Interface changes in a nanobody designed against a DUF1492 protein

The target is a DUF1492 domain-containing protein from Eubacteriales.

Target sequence: MADLSPAEILLDSLVPAQRLIKRLQDILKAPVPYVGIDLSQPTKAKIAAFQDNIQSRIDELTAQREKIVGLVKLIPDTTARTVIELRYGLTGSGCQKVPWLDMEELMNYGRHSIFRYHRKGVDQLNQILENGS

Starting nanobody, numbered sequentially along the chain: QVQLQESGGGLVQPGGSLRLSCAASGSLGSFVSMGWYRQTPGNQRELVATIILLDVKKYADSLKGRFTISRENAENTVYLQMNSLKPEDTAIYYCKYQSLDSRNILSVYWGQGTQVTVSS

This is the structural model for those sequences.
């Protein structure tokens, strides 16, 4: 497997992070589970601490994901930026990549053009990460 | 505004080691990357090592295995461990900090530089 560039690593983190955020949110919505192994007196405090830890994890993942999304918005080529945003689910729930075949239909582009603009978007994002302004 | 405090430079013999540090303070914004560049007279600054979001690390290809970058997240400080130093590593080493604000404006900050001299 070829080594991933920094931009590719950041982009590849977007969907898994959003899936984890959703799973953690679902945990907070579920009824509080009985902790049957240990009936310690501060069970309410332990449950509250657990829920606070889950919320803190959600906040960290959300903030990190939002930073990467903000960098994607700085990609100069509008078509390349759009391909990146669609591919990594930023126009929808964020929990799935848009399959390459679906991208051809959505953008009315051939496979060569989709892959070319995706590469261009990755290259431009790498330049932002290395050069800044 | 962000202020960068570099330390750890100096004179060292070939084969020696140095550890540079850079601490960021002020209105830090949202972290994007932090790292080290170096410059010799008459040349452009070149990448040495940087840490990017998700603890992604990038090194100049020529420095593989000799230099290690690390970050203390709670302290907003990066370190550059430089081992097996050679005379060609002599340069001014600059810390760079990159942040993104809520309007998606990317800002780049540079330290004043710390001299590293490798000489017998």
């Amino acid at each position: 497997m070829a080594d991933l560039s920094p931009a590719e690593i950041l982009l590849d983190s977007l969907v898994p992070a959003q899936r984890l955020i959703k799973r953690l949110q679902d945990i907070l919505k579920a009824p509080v589970p009985y902790v049957g192994i240990d009936l310690s007196q501060p069970t309410k405090a332990k449950i509250a601490a657990f829920q606070d830890n889950i919320q803190s994890r959600i906040d960290e993942l959300t903030a990190q994901r939002e930073k990467i999304v903000g960098l994607v918005k700085l990609i100069p080529d509008t078509t390349a930026r759009t391909v990146i945003e669609l591919r990594y689910g930023l126009t929808g729930s964020g929990c799935q990549k848009v399959p390459w075949l679906d991208m051809e239909e959505l953008m009315n582009y051939g496979r060569h053009s989709i892959f070319r603009y995706h590469r261009k978007g990755v290259d431009q994002l790498n330049q932002i990460l290395e050069n800044g302004s | 505004q962000v202020q960068l405090q570099e330390s750890g430079g100096g004179l060292v013999q070939p084969g020696g080691s140095l550890r540079l540090s850079c601490a960021a303070s002020g209105s830090l914004g949202s972290f994007v990357s932090m790292g080290w560049y170096r410059q010799t007279p008459g040349n452009q600054r070149e990448l040495v090592a940087t840490i990017i979001l998700l603890d992604v690390k990038k090194y100049a290809d020529s420095l593989k295995g000799r230099f290690t970058i690390s970050r203390e997240n709670a302290e907003n400080t990066v370190y550059l461990q430089m081992n097996s130093l050679k005379p060609e590593d002599t340069a001014i080493y600059y810390c760079k900090y990159q942040s993104l604000d809520s309007r998606n404006i990317l800002s780049v900050y540079w330290g004043q530089g710390t001299q590293v001299t490798v000489s017998s």

All structures and binding outcomes described here are computed predictions, and none has been measured.

The starting nanobody is the reference for mutant 1, which combines Phe31→Gly, Leu54→Pro and Leu100→Val. Phe31 grazes target Lys67, Leu54 rests on target Leu10 and Gln64, and Leu100 on target Gly70 and Leu71. The mutant is computed to be strongly unfavorable. No reliable pose emerges, perhaps because the smaller side chains give up packing and proline constrains CDR2.

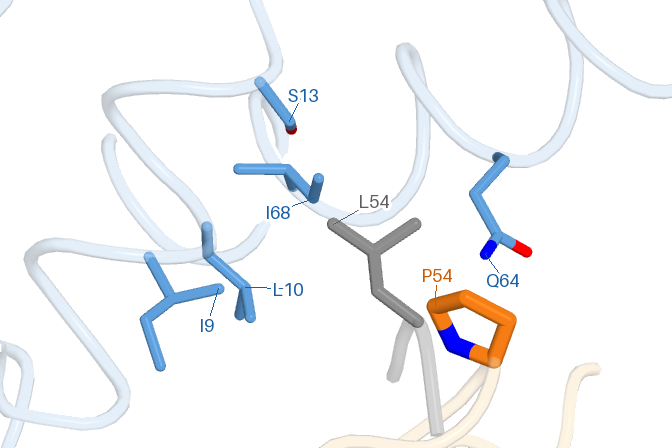
Leu54→Pro overlaid on the reference pose near target Leu10 and Gln64, with the old side chain gray, the new one orange and target residues blue. Only one of the repeated predictions is pictured each time, with dashes for its possible hydrogen bonds; some don't hold up in repeat predictions, and the text doesn't count them.

Mutant 2 carries Ile52→Pro, Leu53→Glu and Lys96→Arg. Ile52 contacts target Pro6 and Leu129, Leu53 meets target Leu10 and Lys67, and Lys96 hydrogen-bonds to the backbone of target Glu130. It is strongly disfavored by the calculation, with no dependable placement. Proline and a carboxylate may disrupt the nonpolar face of CDR2.

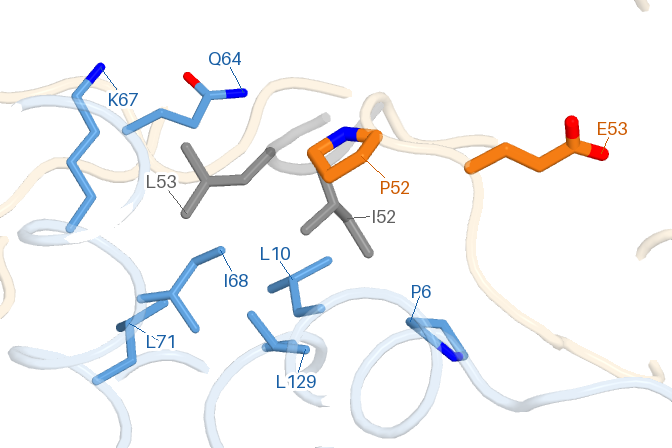
Ile52→Pro and Leu53→Glu overlaid on the reference pose near target Pro6, Leu10 and Lys67.

In mutant 3, Leu54→Thr accompanies Gln98→Phe and Leu106→Val. Gln98 hydrogen-bonds to the backbone of target Ile128, and Leu106 lies against target Leu74 and Gly132. The set is computed to be highly unfavorable. The pose is uncertain, though shortening both leucines plausibly costs hydrophobic contact.

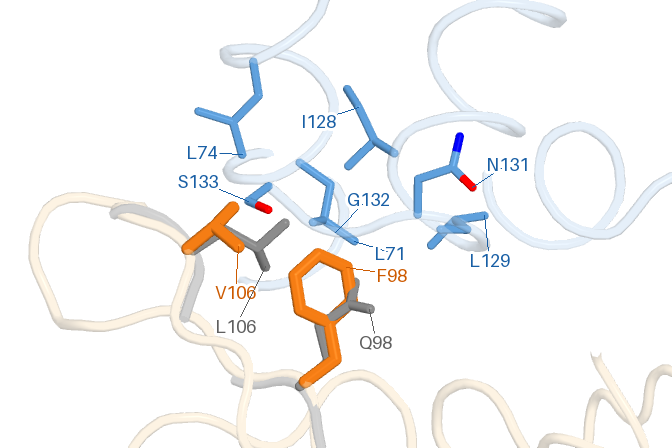
Gln98→Phe and Leu106→Val overlaid on the reference pose near target Leu74, Ile128 and Gly132.

Mutant 4 alters CDR2 through Leu53→Ile, Leu54→Asn and Val56→Tyr. Both leucines touch target Leu10, while Val56 touches target Pro6 and Ile9. The calculation strongly disfavors it and yields no trustworthy complex. Altered shape and polarity may fit this nonpolar patch poorly.

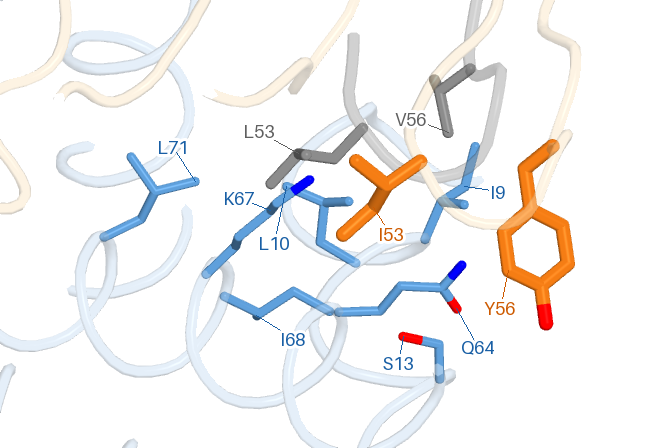
Leu53→Ile and Val56→Tyr beside target Ile9, Leu10 and Lys67.

Mutant 5 makes Phe31→Leu, Leu54→Ile and Leu106→Val, at positions facing target Lys67, Leu10 and Leu74, respectively. It is computed to be unfavorable, again without a reliable pose. All three residues stay hydrophobic, which suggests that shape matters too.

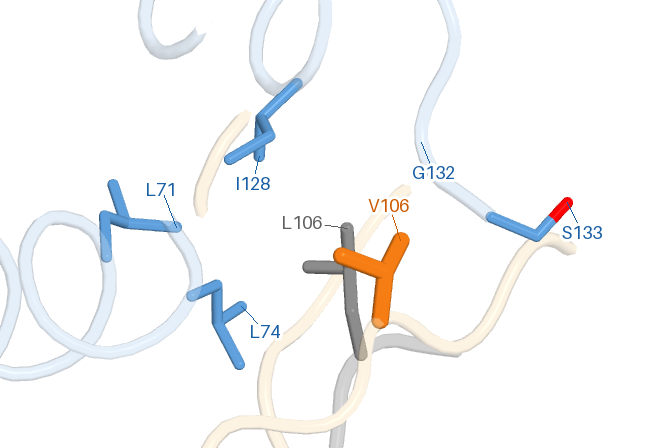
Leu106→Val overlaid on the reference pose near target Leu74 and Gly132.

Mutant 6 pairs Lys58→Tyr with Gln98→Leu. Lys58 leans on target Pro6, and Gln98 bonds to the backbone of target Ile128. The pair is strongly favored by the calculation and becomes the reference. Tyr58 spreads over target Ser5, Pro6 and Ile9, while Leu98 meets target Leu129. Binder Tyr37 now bonds to the side chain of target Glu130 instead of its backbone, and binder Val32 and Ile52 lose packing on target Leu71 and Leu129, respectively. Better burial of nonpolar surface is the likely gain, although the two changes cannot be separated.

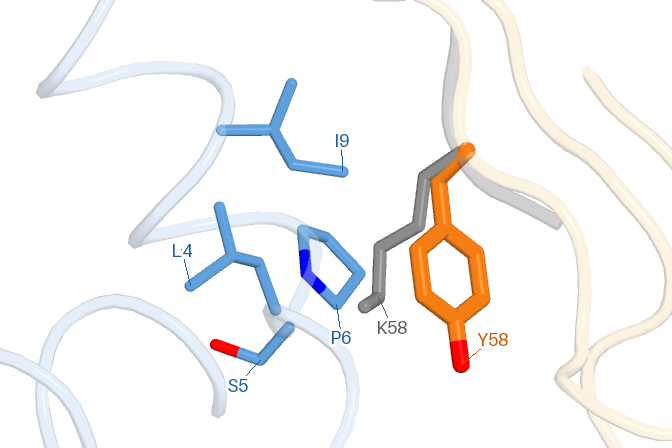
Lys58→Tyr near target Ser5, Pro6 and Ile9, with the old binder overlaid on the new pose.

Mutant 7 introduces Ile52→Leu, Lys57→Thr and Asn104→Gly. Ile52 now sits on target Pro6 and Leu10, Lys57 skims target Ile9, and Asn104 has no persistent partner. The combination is computed to be favorable, and all three changes enter the reference. Leu52 spans target Leu10 and Leu129, Thr57 still skims target Ile9, and Gly104 brushes target Leu74, against which binder Leu106 gains packing. Leucine's shape or glycine's flexibility may improve the fit.

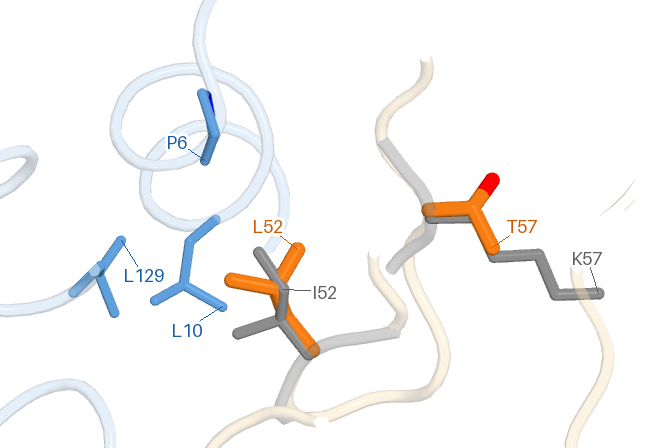
Ile52→Leu and Lys57→Thr with target Pro6, Leu10 and Leu129.

Mutant 8 applies Leu52→Ile and Tyr58→Lys, replacing the leucine on target Leu10 and Leu129 and the ring over target Ser5, Pro6 and Ile9. This double reversion is strongly disfavored by the calculation. Both restored residues pack only against target Pro6, and binder Tyr37 returns to the backbone of target Glu130. Binder Leu98 is still present, so it appears insufficient by itself to sustain the earlier gains.

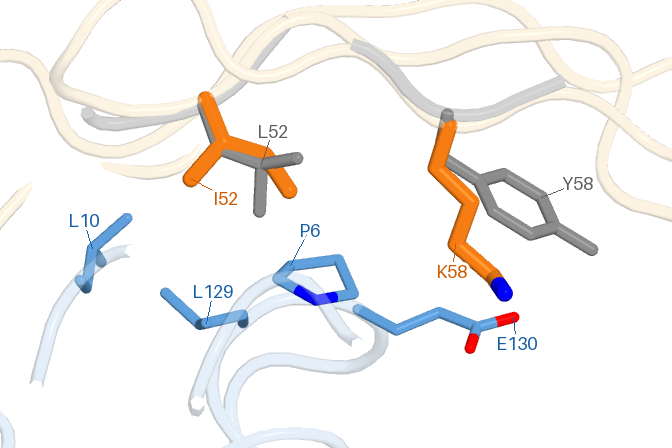
Tyr58→Lys and Leu52→Ile near target Pro6, Leu10 and Leu129, with the old binder overlaid on the new pose.

Mutant 9 contains Val32→Trp, Tyr58→Leu and Leu98→Arg. Val32 lightly contacts target Leu71 and Leu129, Tyr58 covers the patch around target Pro6, and Leu98 rests on target Leu129. It is computed to be strongly unfavorable and cannot be placed reliably. Crowding, loss of the ring or charge against a leucine could each contribute.

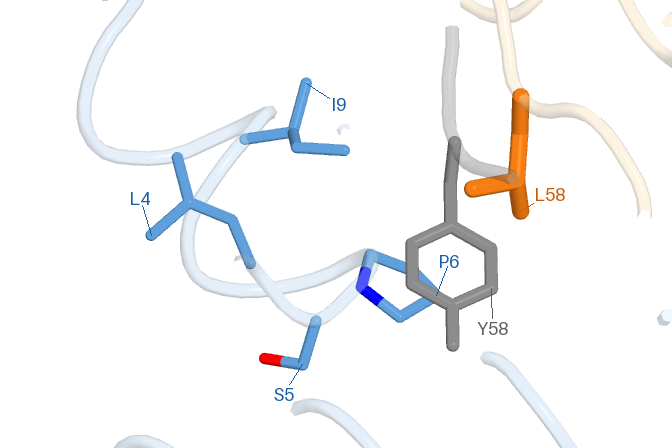
Tyr58→Leu beside target Ser5, Pro6 and Ile9.

Mutant 10 combines Val56→Gln, Arg103→Ser and Ser107→Asn. Val56 lies against target Ile9 and Leu10, while the other two make no lasting target contact. The mutant is favored by the calculation and becomes the reference. Gln56 keeps target Ile9 and adds a hydrogen bond to target Ser13, probably suiting the polar edge of this patch. Binder Leu52 shifts from target Leu129 to Pro6 and Ile9, and the backbone of binder Phe31 bonds to target Lys67. Ser103 and Asn107 remain unengaged, so contacts do not explain any part they play.

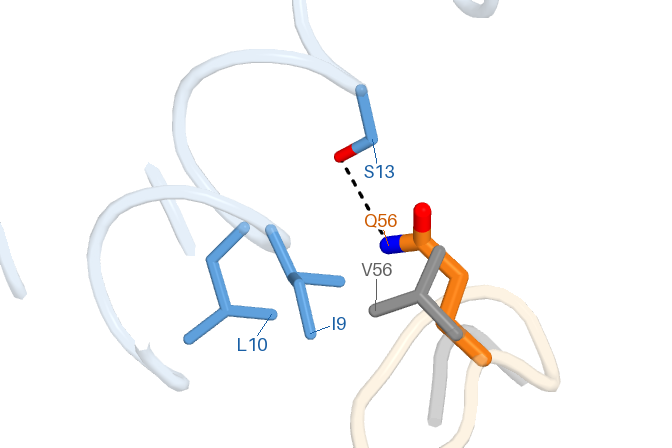
Val56→Gln with target Ile9, Leu10 and Ser13.

Mutant 11 carries Leu52→Phe, Leu106→Arg and Val108→Arg. Leu52 contacts target Pro6 and Ile9, and Val108 meets target Asn131. Leu106 nestles against target Leu71, Ile128 and Gly132, its backbone bonding to target Ser133. The calculation strongly disfavors these changes, leaving the pose unresolved. The close packing may not accommodate extra bulk and charge.

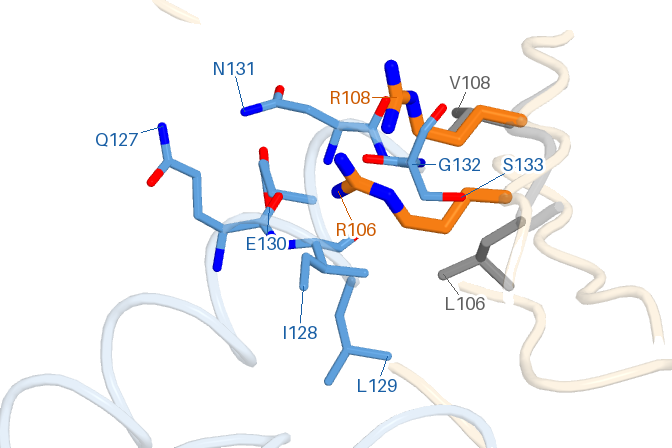
Leu106→Arg and Val108→Arg overlaid on the reference pose near target Ile128, Asn131 and Ser133.

In mutant 12, the changes are Val32→Lys, Leu100→Ile and Ile105→Thr. Val32 borders target Leu71 and Leu129, Leu100 presses on target Lys67 and Leu71, and Ile105 grazes target Ser133. The result is computed to be highly unfavorable, with no credible pose. A charge beside the target leucines is one possible cause.

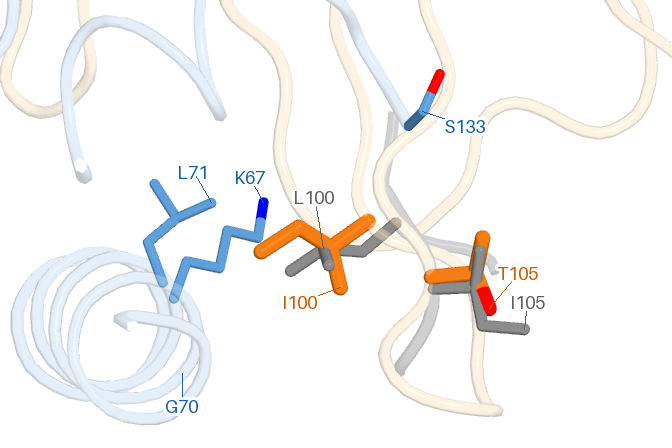
Leu100→Ile and Ile105→Thr with target Lys67, Leu71 and Ser133.

Mutant 13 joins Val32→Thr, Leu53→Tyr and Tyr58→Phe. Val32 lies near target Leu71, Leu53 now contacts target Lys67 and Ile68, and Tyr58 covers target Pro6. It is strongly disfavored by the calculation, and its placement is uncertain. A ring at 53 may be too large, but the cost of losing the Tyr58 hydroxyl is not isolated.

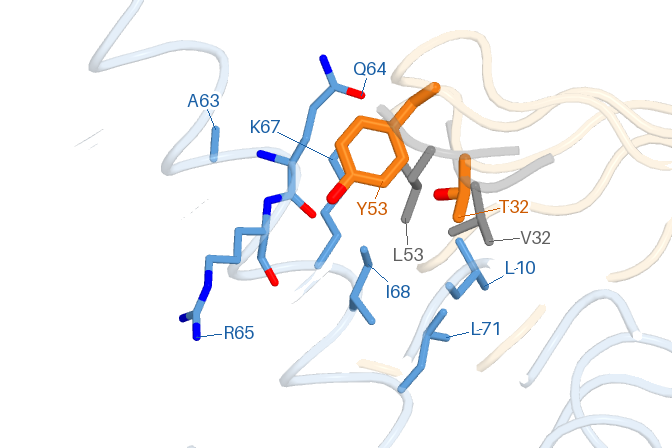
Leu53→Tyr and Val32→Thr overlaid on the reference pose near target Lys67, Ile68 and Leu71.

Mutant 14 pairs Leu53→Asp, against target Lys67 and Ile68, with Tyr58→Trp, over target Ser5, Pro6 and Ile9. The pair is computed to be strongly unfavorable. Asp53 touches target Gln64 and forms a salt bridge with target Lys67, while Trp58 retains the ring's contacts and bonds to the backbone of target Leu4. However, binder Ser30, Leu54 and Gln56 lose their hydrogen bonds to target Lys67, Gln64 and Ser13, respectively. These losses and the cost of desolvating aspartate may outweigh the new interactions.

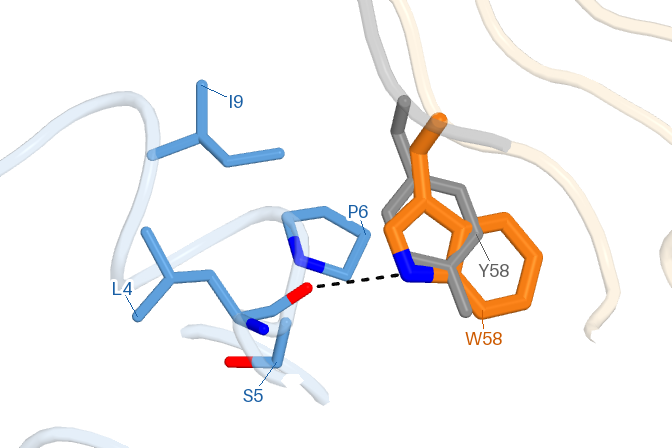
Tyr58→Trp with target Leu4, Ser5, Pro6 and Ile9.

Mutant 15 makes Leu54→Lys, Lys96→Asn and Val108→Lys. Leu54 contacts target Gln64 and Ile68, and Val108 touches target Asn131. Lys96 bonds to the backbone of target Leu129 and Glu130 and forms a salt bridge with the latter. The calculation strongly disfavors the mutant and gives no dependable pose. Asparagine, short and neutral, probably cannot replace Lys96, and the new lysines may also disturb packing.

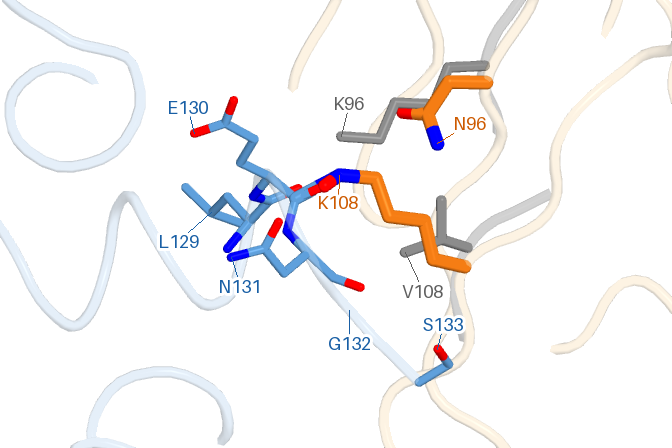
Val108→Lys and Lys96→Asn with target Leu129, Glu130 and Asn131.

Mutant 16 combines Leu54→Ile, Leu98→Arg and Leu106→Asn, replacing leucines that face target Ile68, Leu129 and Ile128, respectively. It is computed to be strongly unfavorable. No reliable complex results, plausibly because polar groups at 98 and 106 would meet hydrophobic target surface.

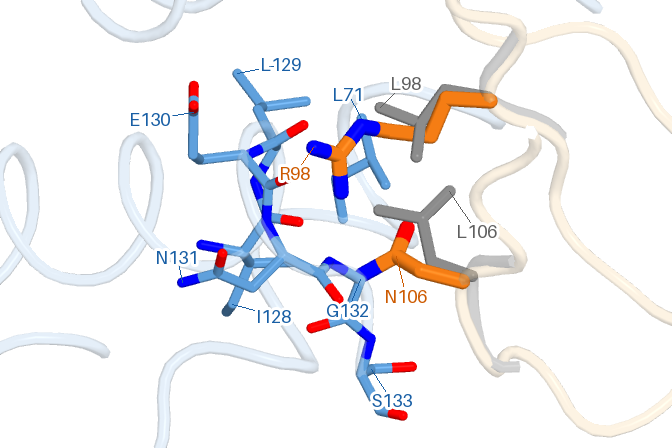
Leu106→Asn and Leu98→Arg overlaid on the reference pose near target Leu71, Ile128 and Leu129.

The best design overall is mutant 10, which the calculation strongly favors over the start and models with a confident interface. It carries Ile52→Leu, Val56→Gln, Lys57→Thr, Lys58→Tyr, Gln98→Leu, Arg103→Ser, Asn104→Gly and Ser107→Asn.

Final sequence: QVQLQESGGGLVQPGGSLRLSCAASGSLGSFVSMGWYRQTPGNQRELVATILLLDQTYYADSLKGRFTISRENAENTVYLQMNSLKPEDTAIYYCKYLSLDSSGILNVYWGQGTQVTVSS

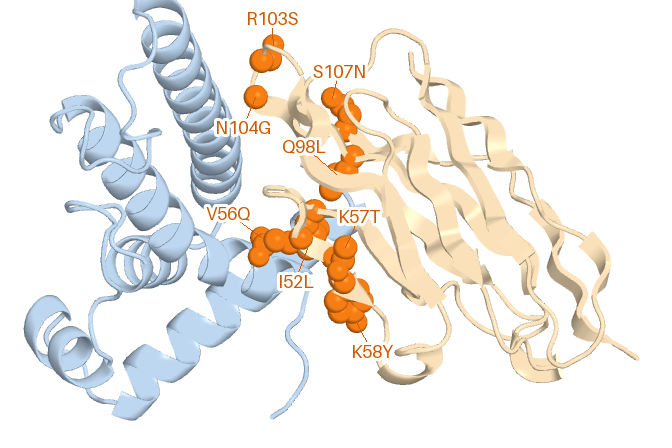
The whole final complex, with the target pale blue, the binder pale orange and side chains that differ from the start as orange spheres.

The predictions favor a binder that covers the target's nonpolar helical surfaces with closely fitting side chains. Target Pro6 and Ile9 are best matched by tyrosine at binder position 58 and leucine at 52, with glutamine at 56 reaching target Ser13. Leucines at 53, 54 and 100 suit the target helix from Gln64 to Leu71, while leucines at 98 and 106 and valine at 108 cover the target's C-terminal stretch. Polar anchors complete the site, with binder Tyr37 and Lys96 engaging target Glu130, and binder Ser30 and the Phe31 backbone engaging target Lys67.

The predictions disfavor combinations that put charge on the hydrophobic positions, add aromatic bulk at 32, 52 or 53, or swap the contacting leucines for shorter or β-branched residues. Every mutant carries several changes, so these preferences at single positions remain inferences.